# Mutations in an antibody Fv against a plant SUI1 homolog

The site on the protein translation factor SUI1 homolog from flowering plants (Mesangiospermae) posed a mixed chemical problem. Its nonpolar side chains lay among lysines and acidic residues, so a binder had to cover an oily surface while accommodating charges of both signs.

Target sequence: MSDLDIQIPTAFDPFSEANAGDSGAAAGSKDYVHVRIQQRNGRKSLTTVQGLKKEFSYNKILKDLKKEFCCNGTVVQDPELGQVIQLQGDQRKNVSNFLVQAGIVKKEHIKIHGF

Starting Fv: VH: EVQLQQSGAELVKPGASVKLSCTASGFSRKLRLAHWVKQRPEQGLEWIGRIIVLLDSTKYDPKFQGKATITADTSSNTAYLQLSSLTSEDTAVYYCARILEEDYWGQGTTLTVSS VL: DIVLTQSQKFMSTSVGDRVSVTCKASQNIGSYLAWYQQKPGQSPKALIYSASSRFSGVPDRFTGSGSGTDFTLTISNVQSEDLAEYFCQQDYSEVYTFGGGTKLEIK

Predicted starting complex, target first:
Amino acid sequence: MSDLDIQIPTAFDPFSEANAGDSGAAAGSKDYVHVRIQQRNGRKSLTTVQGLKKEFSYNKILKDLKKEFCCNGTVVQDPELGQVIQLQGDQRKNVSNFLVQAGIVKKEHIKIHGF
Amino acid sequence: EVQLQQSGAELVKPGASVKLSCTASGFSRKLRLAHWVKQRPEQGLEWIGRIIVLLDSTKYDPKFQGKATITADTSSNTAYLQLSSLTSEDTAVYYCARILEEDYWGQGTTLTVSS
Amino acid sequence: DIVLTQSQKFMSTSVGDRVSVTCKASQNIGSYLAWYQQKPGQSPKALIYSASSRFSGVPDRFTGSGSGTDFTLTISNVQSEDLAEYFCQQDYSEVYTFGGGTKLEIK
Repeated sequence: MSDLDIQIPTAFDPFSEANAGDSGAAAGSKDYVHVRIQQRNGRKSLTTVQGLKKEFSYNKILKDLKKEFCCNGTVVQDPELGQVIQLQGDQRKNVSNFLVQAGIVKKEHIKIHGF
Repeated sequence: EVQLQQSGAELVKPGASVKLSCTASGFSRKLRLAHWVKQRPEQGLEWIGRIIVLLDSTKYDPKFQGKATITADTSSNTAYLQLSSLTSEDTAVYYCARILEEDYWGQGTTLTVSS
Repeated sequence: DIVLTQSQKFMSTSVGDRVSVTCKASQNIGSYLAWYQQKPGQSPKALIYSASSRFSGVPDRFTGSGSGTDFTLTISNVQSEDLAEYFCQQDYSEVYTFGGGTKLEIK
């Protein structure tokens, strides 16, 4: 069927494209939330969300995302990135829309990667 | 089809408190974000604050710190604006709004503070 | 707070004309500016977001321009139903602010 629990993936790299494309901000620029897809050989894709404000409860956000999208997910702690939300499947469009509609992130502050 | 329905007009005495309400109805699944805006004649529009309902996260214009308290009740799909220590300066129309790509505004609630 | 100044409080125009409403920010706000229309007796209605993008259902005759500190809402081919007060609003800060408004009269 599907994985019963999402494990922390060993091939996780939340910064690979963001480092390349997140150089130099002009005056008036804001930090971005990055929504990425990670393809896995022979397994379902993994969607990651990085850069949410650290004062927000990631566990509350994750709980609603899992309920809304009927998918597995977890919050992982990265030494440099802080907390990262991981969702099973390609949820990039769904999670981006959810975050905007909830007022958690402005649409212009979300970068969707992998297409 | 989506509507923000606000509570009826209020006439109150100086020094009292009042709690105005804003209920989402129609096709929307849940009220997730609410802004409150004050409008006095000749003063234009003043942003009071907003609540991110999922996170119970509020932000206020400093001018309204201590005057306004914004809350929400997810079970009733309703946001509230409580105003304390009312004075004649609080006499205004108060709007609730969801300010996103699809902008929705309530009809406004007239508050009159009179001795 | 970021102060938005609409120097023209009142403007008068005629049907078919072109009119421009200006808004000046007290600091660089990039393109984080919206325009609102409020017709007499009605709630505000959003016209423009991100300085130049129209909300769904807003006629093409409403055009937003500018960035940084100087912004303009242009109404071409003015119609009688454009009688309203127009407000700019910034969402660069988490604390939103509005301009003082510009009342457009149609002769």

All structures were computed, and each change in binding reflects a prediction model's assessment of the interface, not a measurement. Numbering is sequential along each chain. Binder residues are marked VH or VL, and unmarked residues belong to the target. Each design was made from and compared with the current lead, initially the starting Fv.

(1) VH L54F enlarged a CDR-H2 leucine that lay against I61, D64 and F98. Predicted binding was greatly reduced. No reliable pose emerged, possibly because the ring was too bulky for the space between the target's helices.

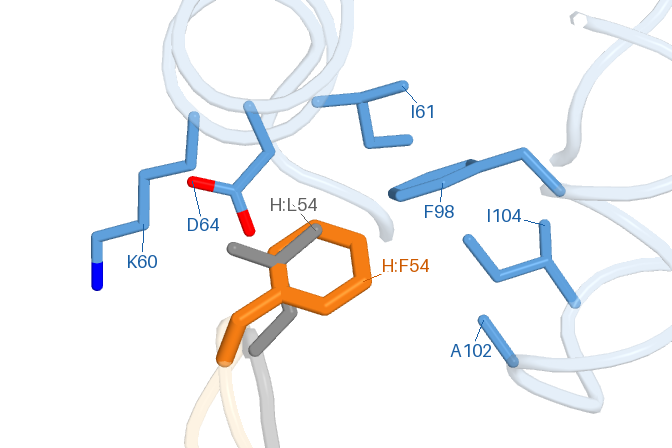
VH L54F near I61, D64 and F98, with the old side chain gray, the new one orange and target residues blue. In every panel, a dashed line is a polar contact in that particular model; only those that persist from model to model count as bonds in the text.

(2) VH R32K/L54T/S57I changed that leucine, a CDR-H1 arginine that paired with E68 and touched Q101 and A102, and a serine that grazed F56. Predicted binding was improved, and this design became the current lead. VH K32 kept the salt bridge and reached F98, VH T54 hydrogen-bonded to D64 while touching I61 and I104, and VH I57 rested on F56. These gains probably outweighed lost contacts, including those from CDR-H3 to Q101, although no mutation could be credited alone.

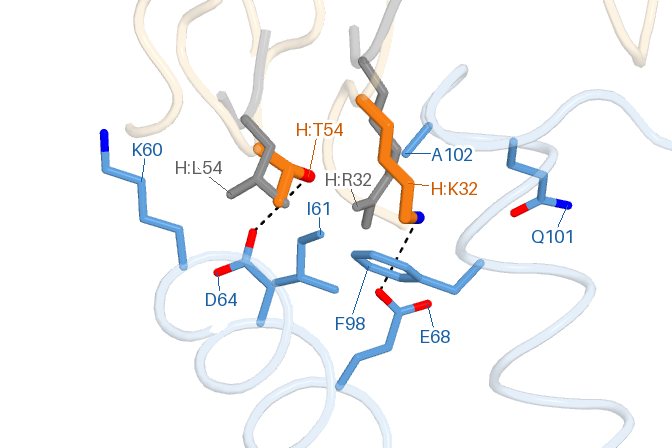
VH R32K/L54T near I61, D64, E68 and F98.

(3) VH T54S removed a methyl group from the threonine contacting I61, D64 and I104. This was predicted to impair binding severely. The serine only brushed the target and made no hydrogen bond to D64, suggesting that the methyl both filled space and oriented the hydroxyl.

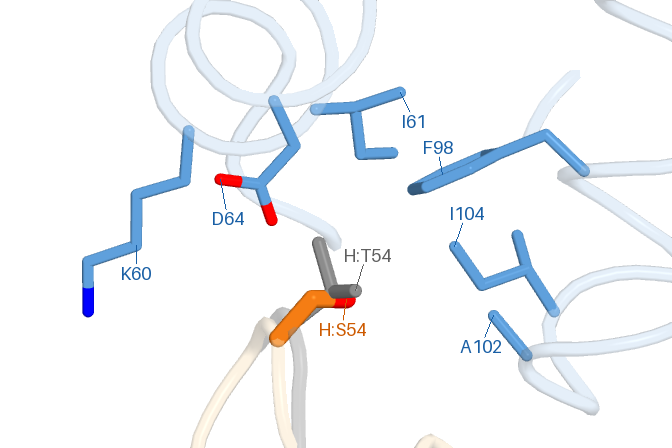
VH T54S beside I61, D64 and I104.

(4) VH K32I/L55P with VL D91E altered the lysine paired with E68, a leucine covering F56, S57, I61 and I104, and a CDR-L3 aspartate paired with K106. Predicted binding was sharply reduced, and the pose was uncertain. The lost positive charge or a proline-distorted loop could have been responsible.

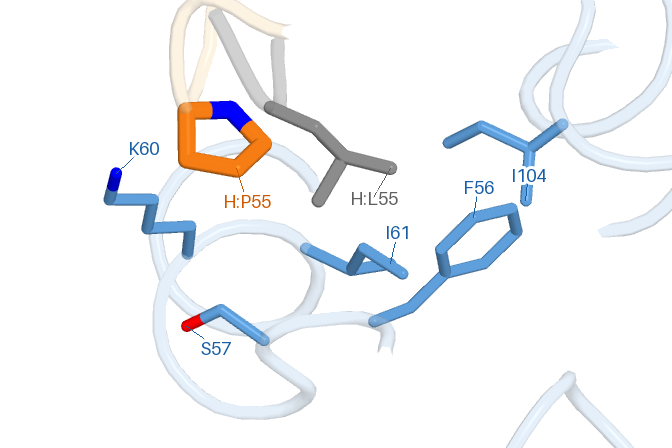
VH L55P laid onto the earlier pose, near F56, I61 and I104.

(5) VH L55F with VL G30T/S50G changed the same leucine, a glycine without stable contacts and a serine that skimmed E108. The combination was predicted to impair binding greatly. The Fv could not be placed reliably, and crowding by the phenylalanine was one possible cause.

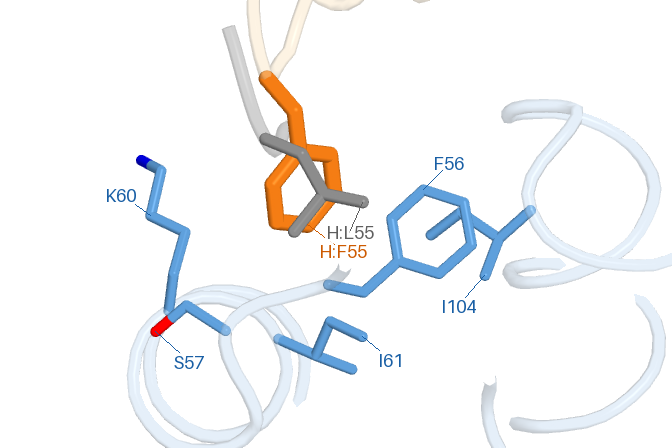
VH L55F beside F56, S57, I61 and I104.

(6) VL N28V/S50T/D91Y replaced residues in marginal contact with A27 and E108, along with the aspartate paired with K106. Predicted binding was much reduced. No dependable pose was obtained, but tyrosine could not have preserved the salt bridge, which may have contributed.

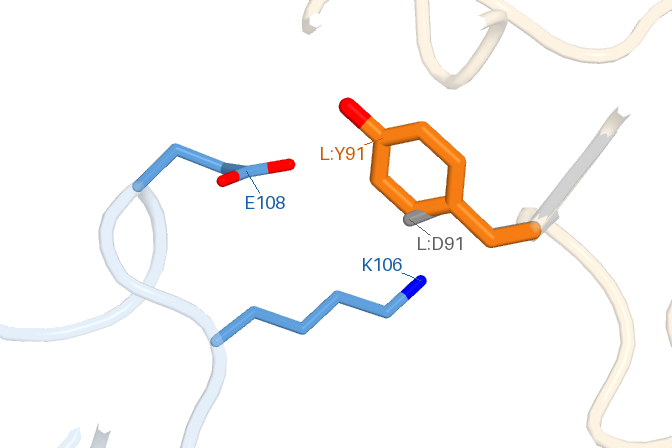
VL D91Y laid onto the earlier pose, near K106 and E108.

(7) VH K30R exchanged a CDR-H1 lysine that sat near the like-charged K67. The mutation was predicted to improve binding and was carried forward. The arginine formed salt bridges with D64 and E68, probably because its longer reach and broad guanidinium group let it engage both acids.

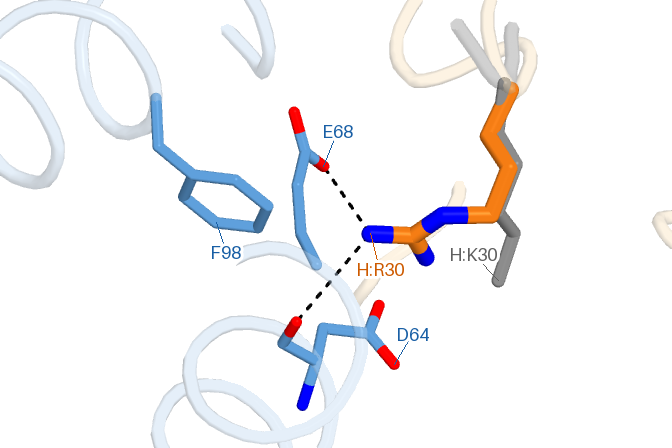
VH K30R near D64, E68 and F98, with the old binder laid onto the new pose.

(8) VH K32A with VL F55I/D91W replaced the salt-bridge partners of E68 and K106, plus a CDR-L2 phenylalanine with no lasting contact. Predicted binding was strongly reduced. The pose was unresolved, plausibly because each chain had lost a charged anchor.

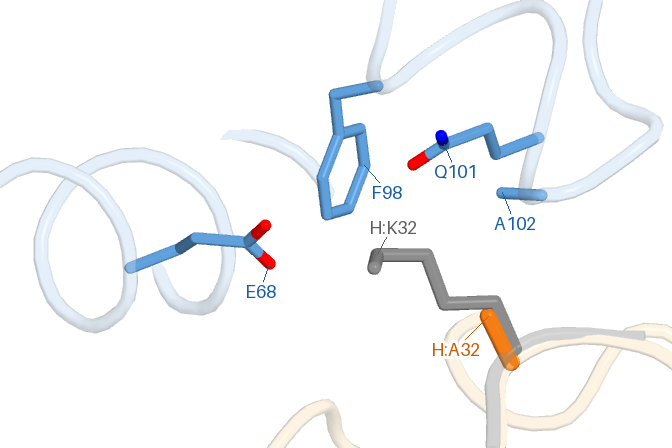
VH K32A laid onto the earlier pose, near E68, F98 and A102.

(9) VH L33G/L55A with VL S50V trimmed one leucine resting on A102 and G103 and another on the F56 patch, and changed the serine near E108. A large reduction in predicted binding followed. No trustworthy pose remained, most likely because too much nonpolar contact had been removed.

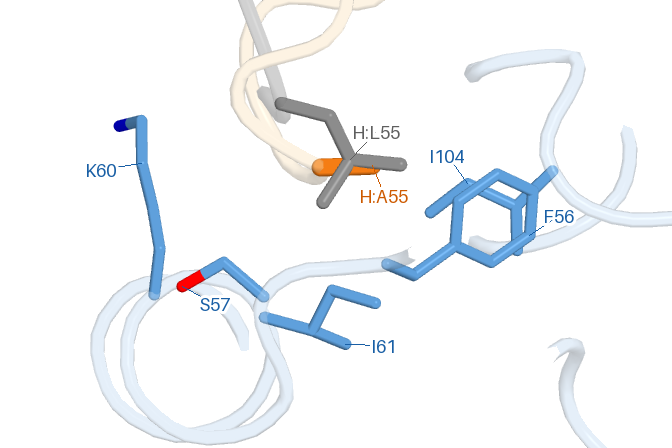
VH L55A near F56, I61 and I104.

(10) VH L100D/E101Q with VL Y32D changed a CDR-H3 leucine lacking stable contacts, a glutamate touching V100 and K107 near E108, and a tyrosine contacting K106 and H109. Predicted binding was essentially unchanged, and the current lead was retained. VH Q101 hydrogen-bonded to E108, while VL D32 paired with K106 but lay near the negative E108. The new polar contacts may have offset that repulsion and the lost tyrosine packing.

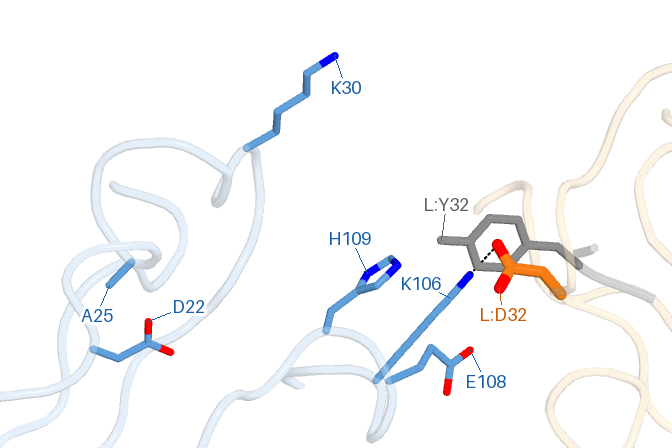
VL Y32D near K106, E108 and H109.

(11) VH L55Y with VL I29D/Y49T altered the leucine on the F56 patch and two residues without persistent contacts, in CDR-L1 and the framework. These were predicted to impair binding heavily. With no credible pose, the cause was uncertain, though an oversized ring or a destabilized CDR-L1 was plausible.

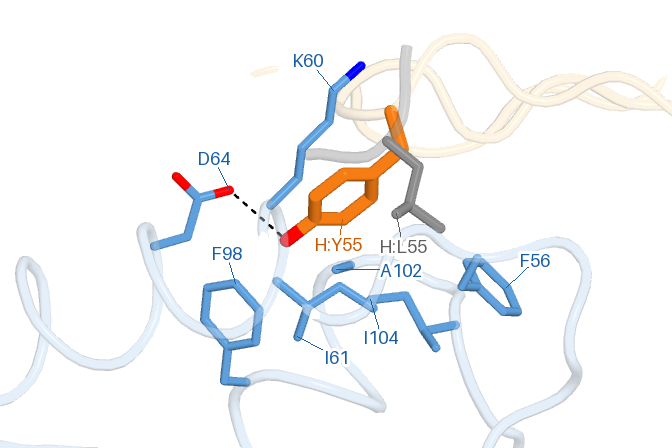
VH L55Y near F56, I61, F98 and I104.

(12) VH E101L/D103Y with VL G30S replaced the glutamate on V100 and K107 and two residues that did not regularly meet the target. Predicted binding was greatly reduced. VH L101 only grazed Q101, and the other new residues stayed out of contact. The pose shifted and VL D91 lost its salt bridge to K106, suggesting that the damage was partly indirect.

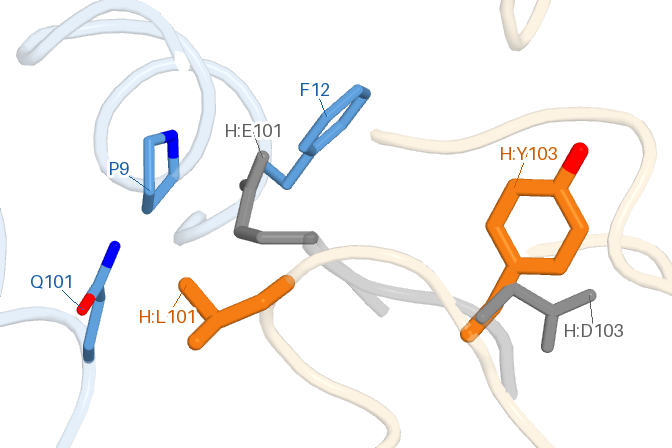
VH E101L/D103Y near P9, F12 and Q101, with the old binder laid onto the new pose.

(13) VH T54G removed the side chain that touched I61 and I104 and hydrogen-bonded to D64. Predicted binding was steeply reduced, and no clear pose was found. Lost contacts and a more flexible loop were likely causes.

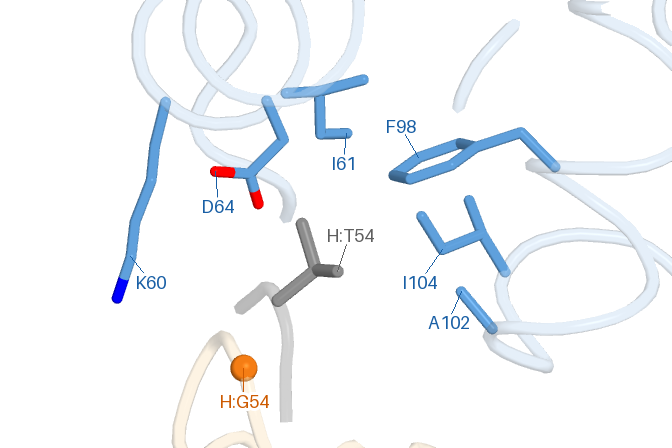
VH T54G beside I61, D64 and I104.

(14) VH L33E/T54F with VL Y92F changed the leucine on A102 and G103, the same threonine, and a tyrosine with a backbone hydrogen bond to target K30. The design was predicted to impair binding severely and gave no reliable pose. Phenylalanine at VH 54 had already been unfavorable alone, and a charge against nonpolar surface may have added to the cost.

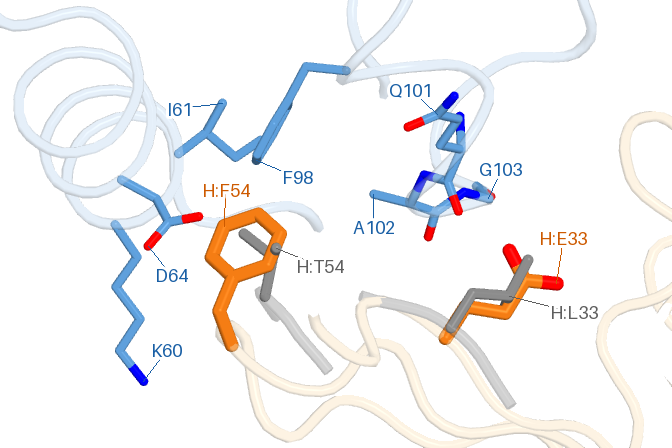
VH L33E/T54F near I61, D64, A102 and G103.

(15) VH L55F, now alone, replaced the leucine covering F56, S57, I61 and I104. Predicted binding was greatly reduced, leaving the placement uncertain. This mutation was therefore sufficient to account for design 5, and the patch appeared to select for shape as well as hydrophobicity.

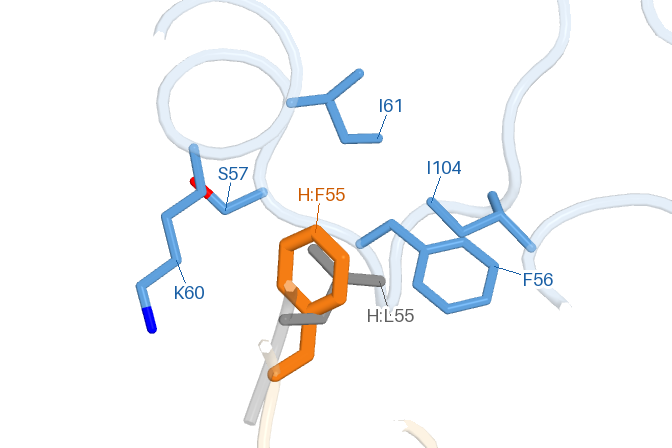
VH L55F near F56, K60, I61 and I104.

(16) VH E101D with VL Y49Q/S50R shortened the glutamate that touched V100 and K107 near E108, and replaced a noncontacting framework tyrosine and the serine skimming E108. Predicted binding was improved, making this the current lead. VL R50 formed a salt bridge with E108 despite nearby K106. VH D101 kept its packing without approaching E108, and VL Q49 made no stable contact. Better charge matching around E108 was the likely reason, though the mutations were not separated.

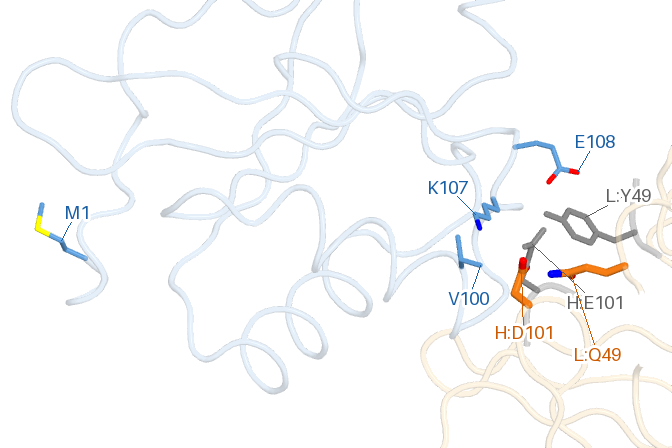
VH E101D and VL Y49Q with V100, K107 and E108.

(17) VH L55M with VL Y32F/D91T changed the leucine on the F56 patch, a tyrosine hydrogen-bonded to E108 and H109, and the aspartate paired with K106. Predicted binding was sharply reduced. VH M55 touched K60 instead of I104, VL F32 lost the hydrogen bonds, and VL T91 kept only the backbone bond to K106. VH T54 also left I104, so several losses probably combined.

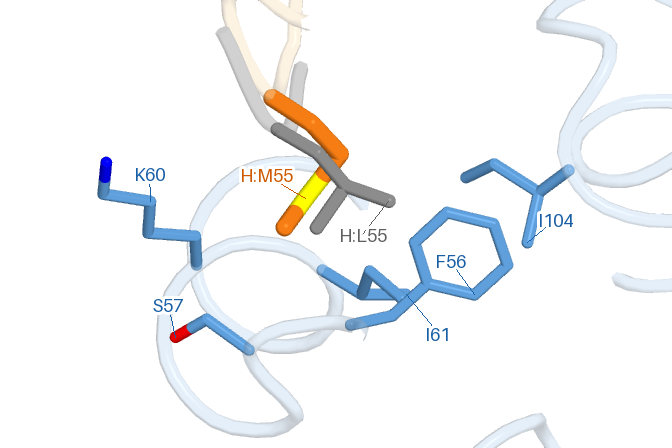
VH L55M near F56, K60, I61 and I104.

Design 16 was the best overall. It carried VH K30R/R32K/L54T/S57I/E101D and VL Y49Q/S50R, had a confidently modelled interface, and was predicted to bind far better than the starting Fv.

Final Fv: VH: EVQLQQSGAELVKPGASVKLSCTASGFSRRLKLAHWVKQRPEQGLEWIGRIIVTLDITKYDPKFQGKATITADTSSNTAYLQLSSLTSEDTAVYYCARILDEDYWGQGTTLTVSS VL: DIVLTQSQKFMSTSVGDRVSVTCKASQNIGSYLAWYQQKPGQSPKALIQRASSRFSGVPDRFTGSGSGTDFTLTISNVQSEDLAEYFCQQDYSEVYTFGGGTKLEIK

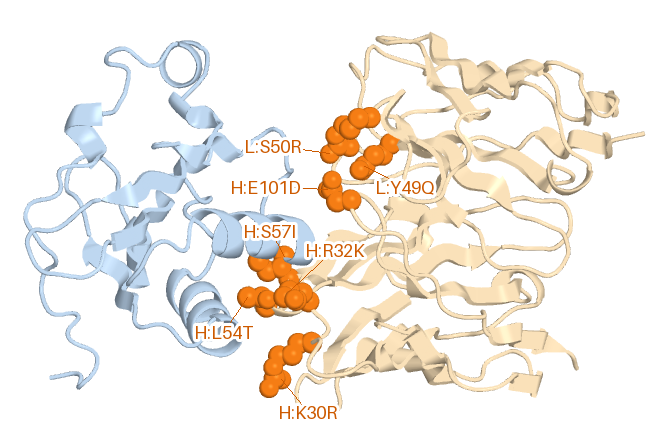
The final complex, with the target pale blue, the binder pale orange and side chains differing from the start as orange spheres.

The predictions favored a closely fitted CDR-H2 over F56, I61 and I104: threonine at VH 54 to pack and hydrogen-bond to D64, leucine at VH 55, and isoleucine at VH 57, with VH L33 covering A102 and G103 alongside. Around this core they favored complementary charges, pairing VH K32 with E68, VL D91 with K106 and VL R50 with E108, although these positions were changed only in combination. Arginine was preferred to lysine at VH 30, but in the final model it lay against K67 without its earlier salt bridges.

The predictions argued against phenylalanine at VH 54 or VH 55, and against serine or glycine at VH 54. Every design that replaced VH K32, VH L33, VH L55 or VL D91 had much weaker predicted binding, so the safer course for this target was to preserve both the aliphatic core and the charges flanking it.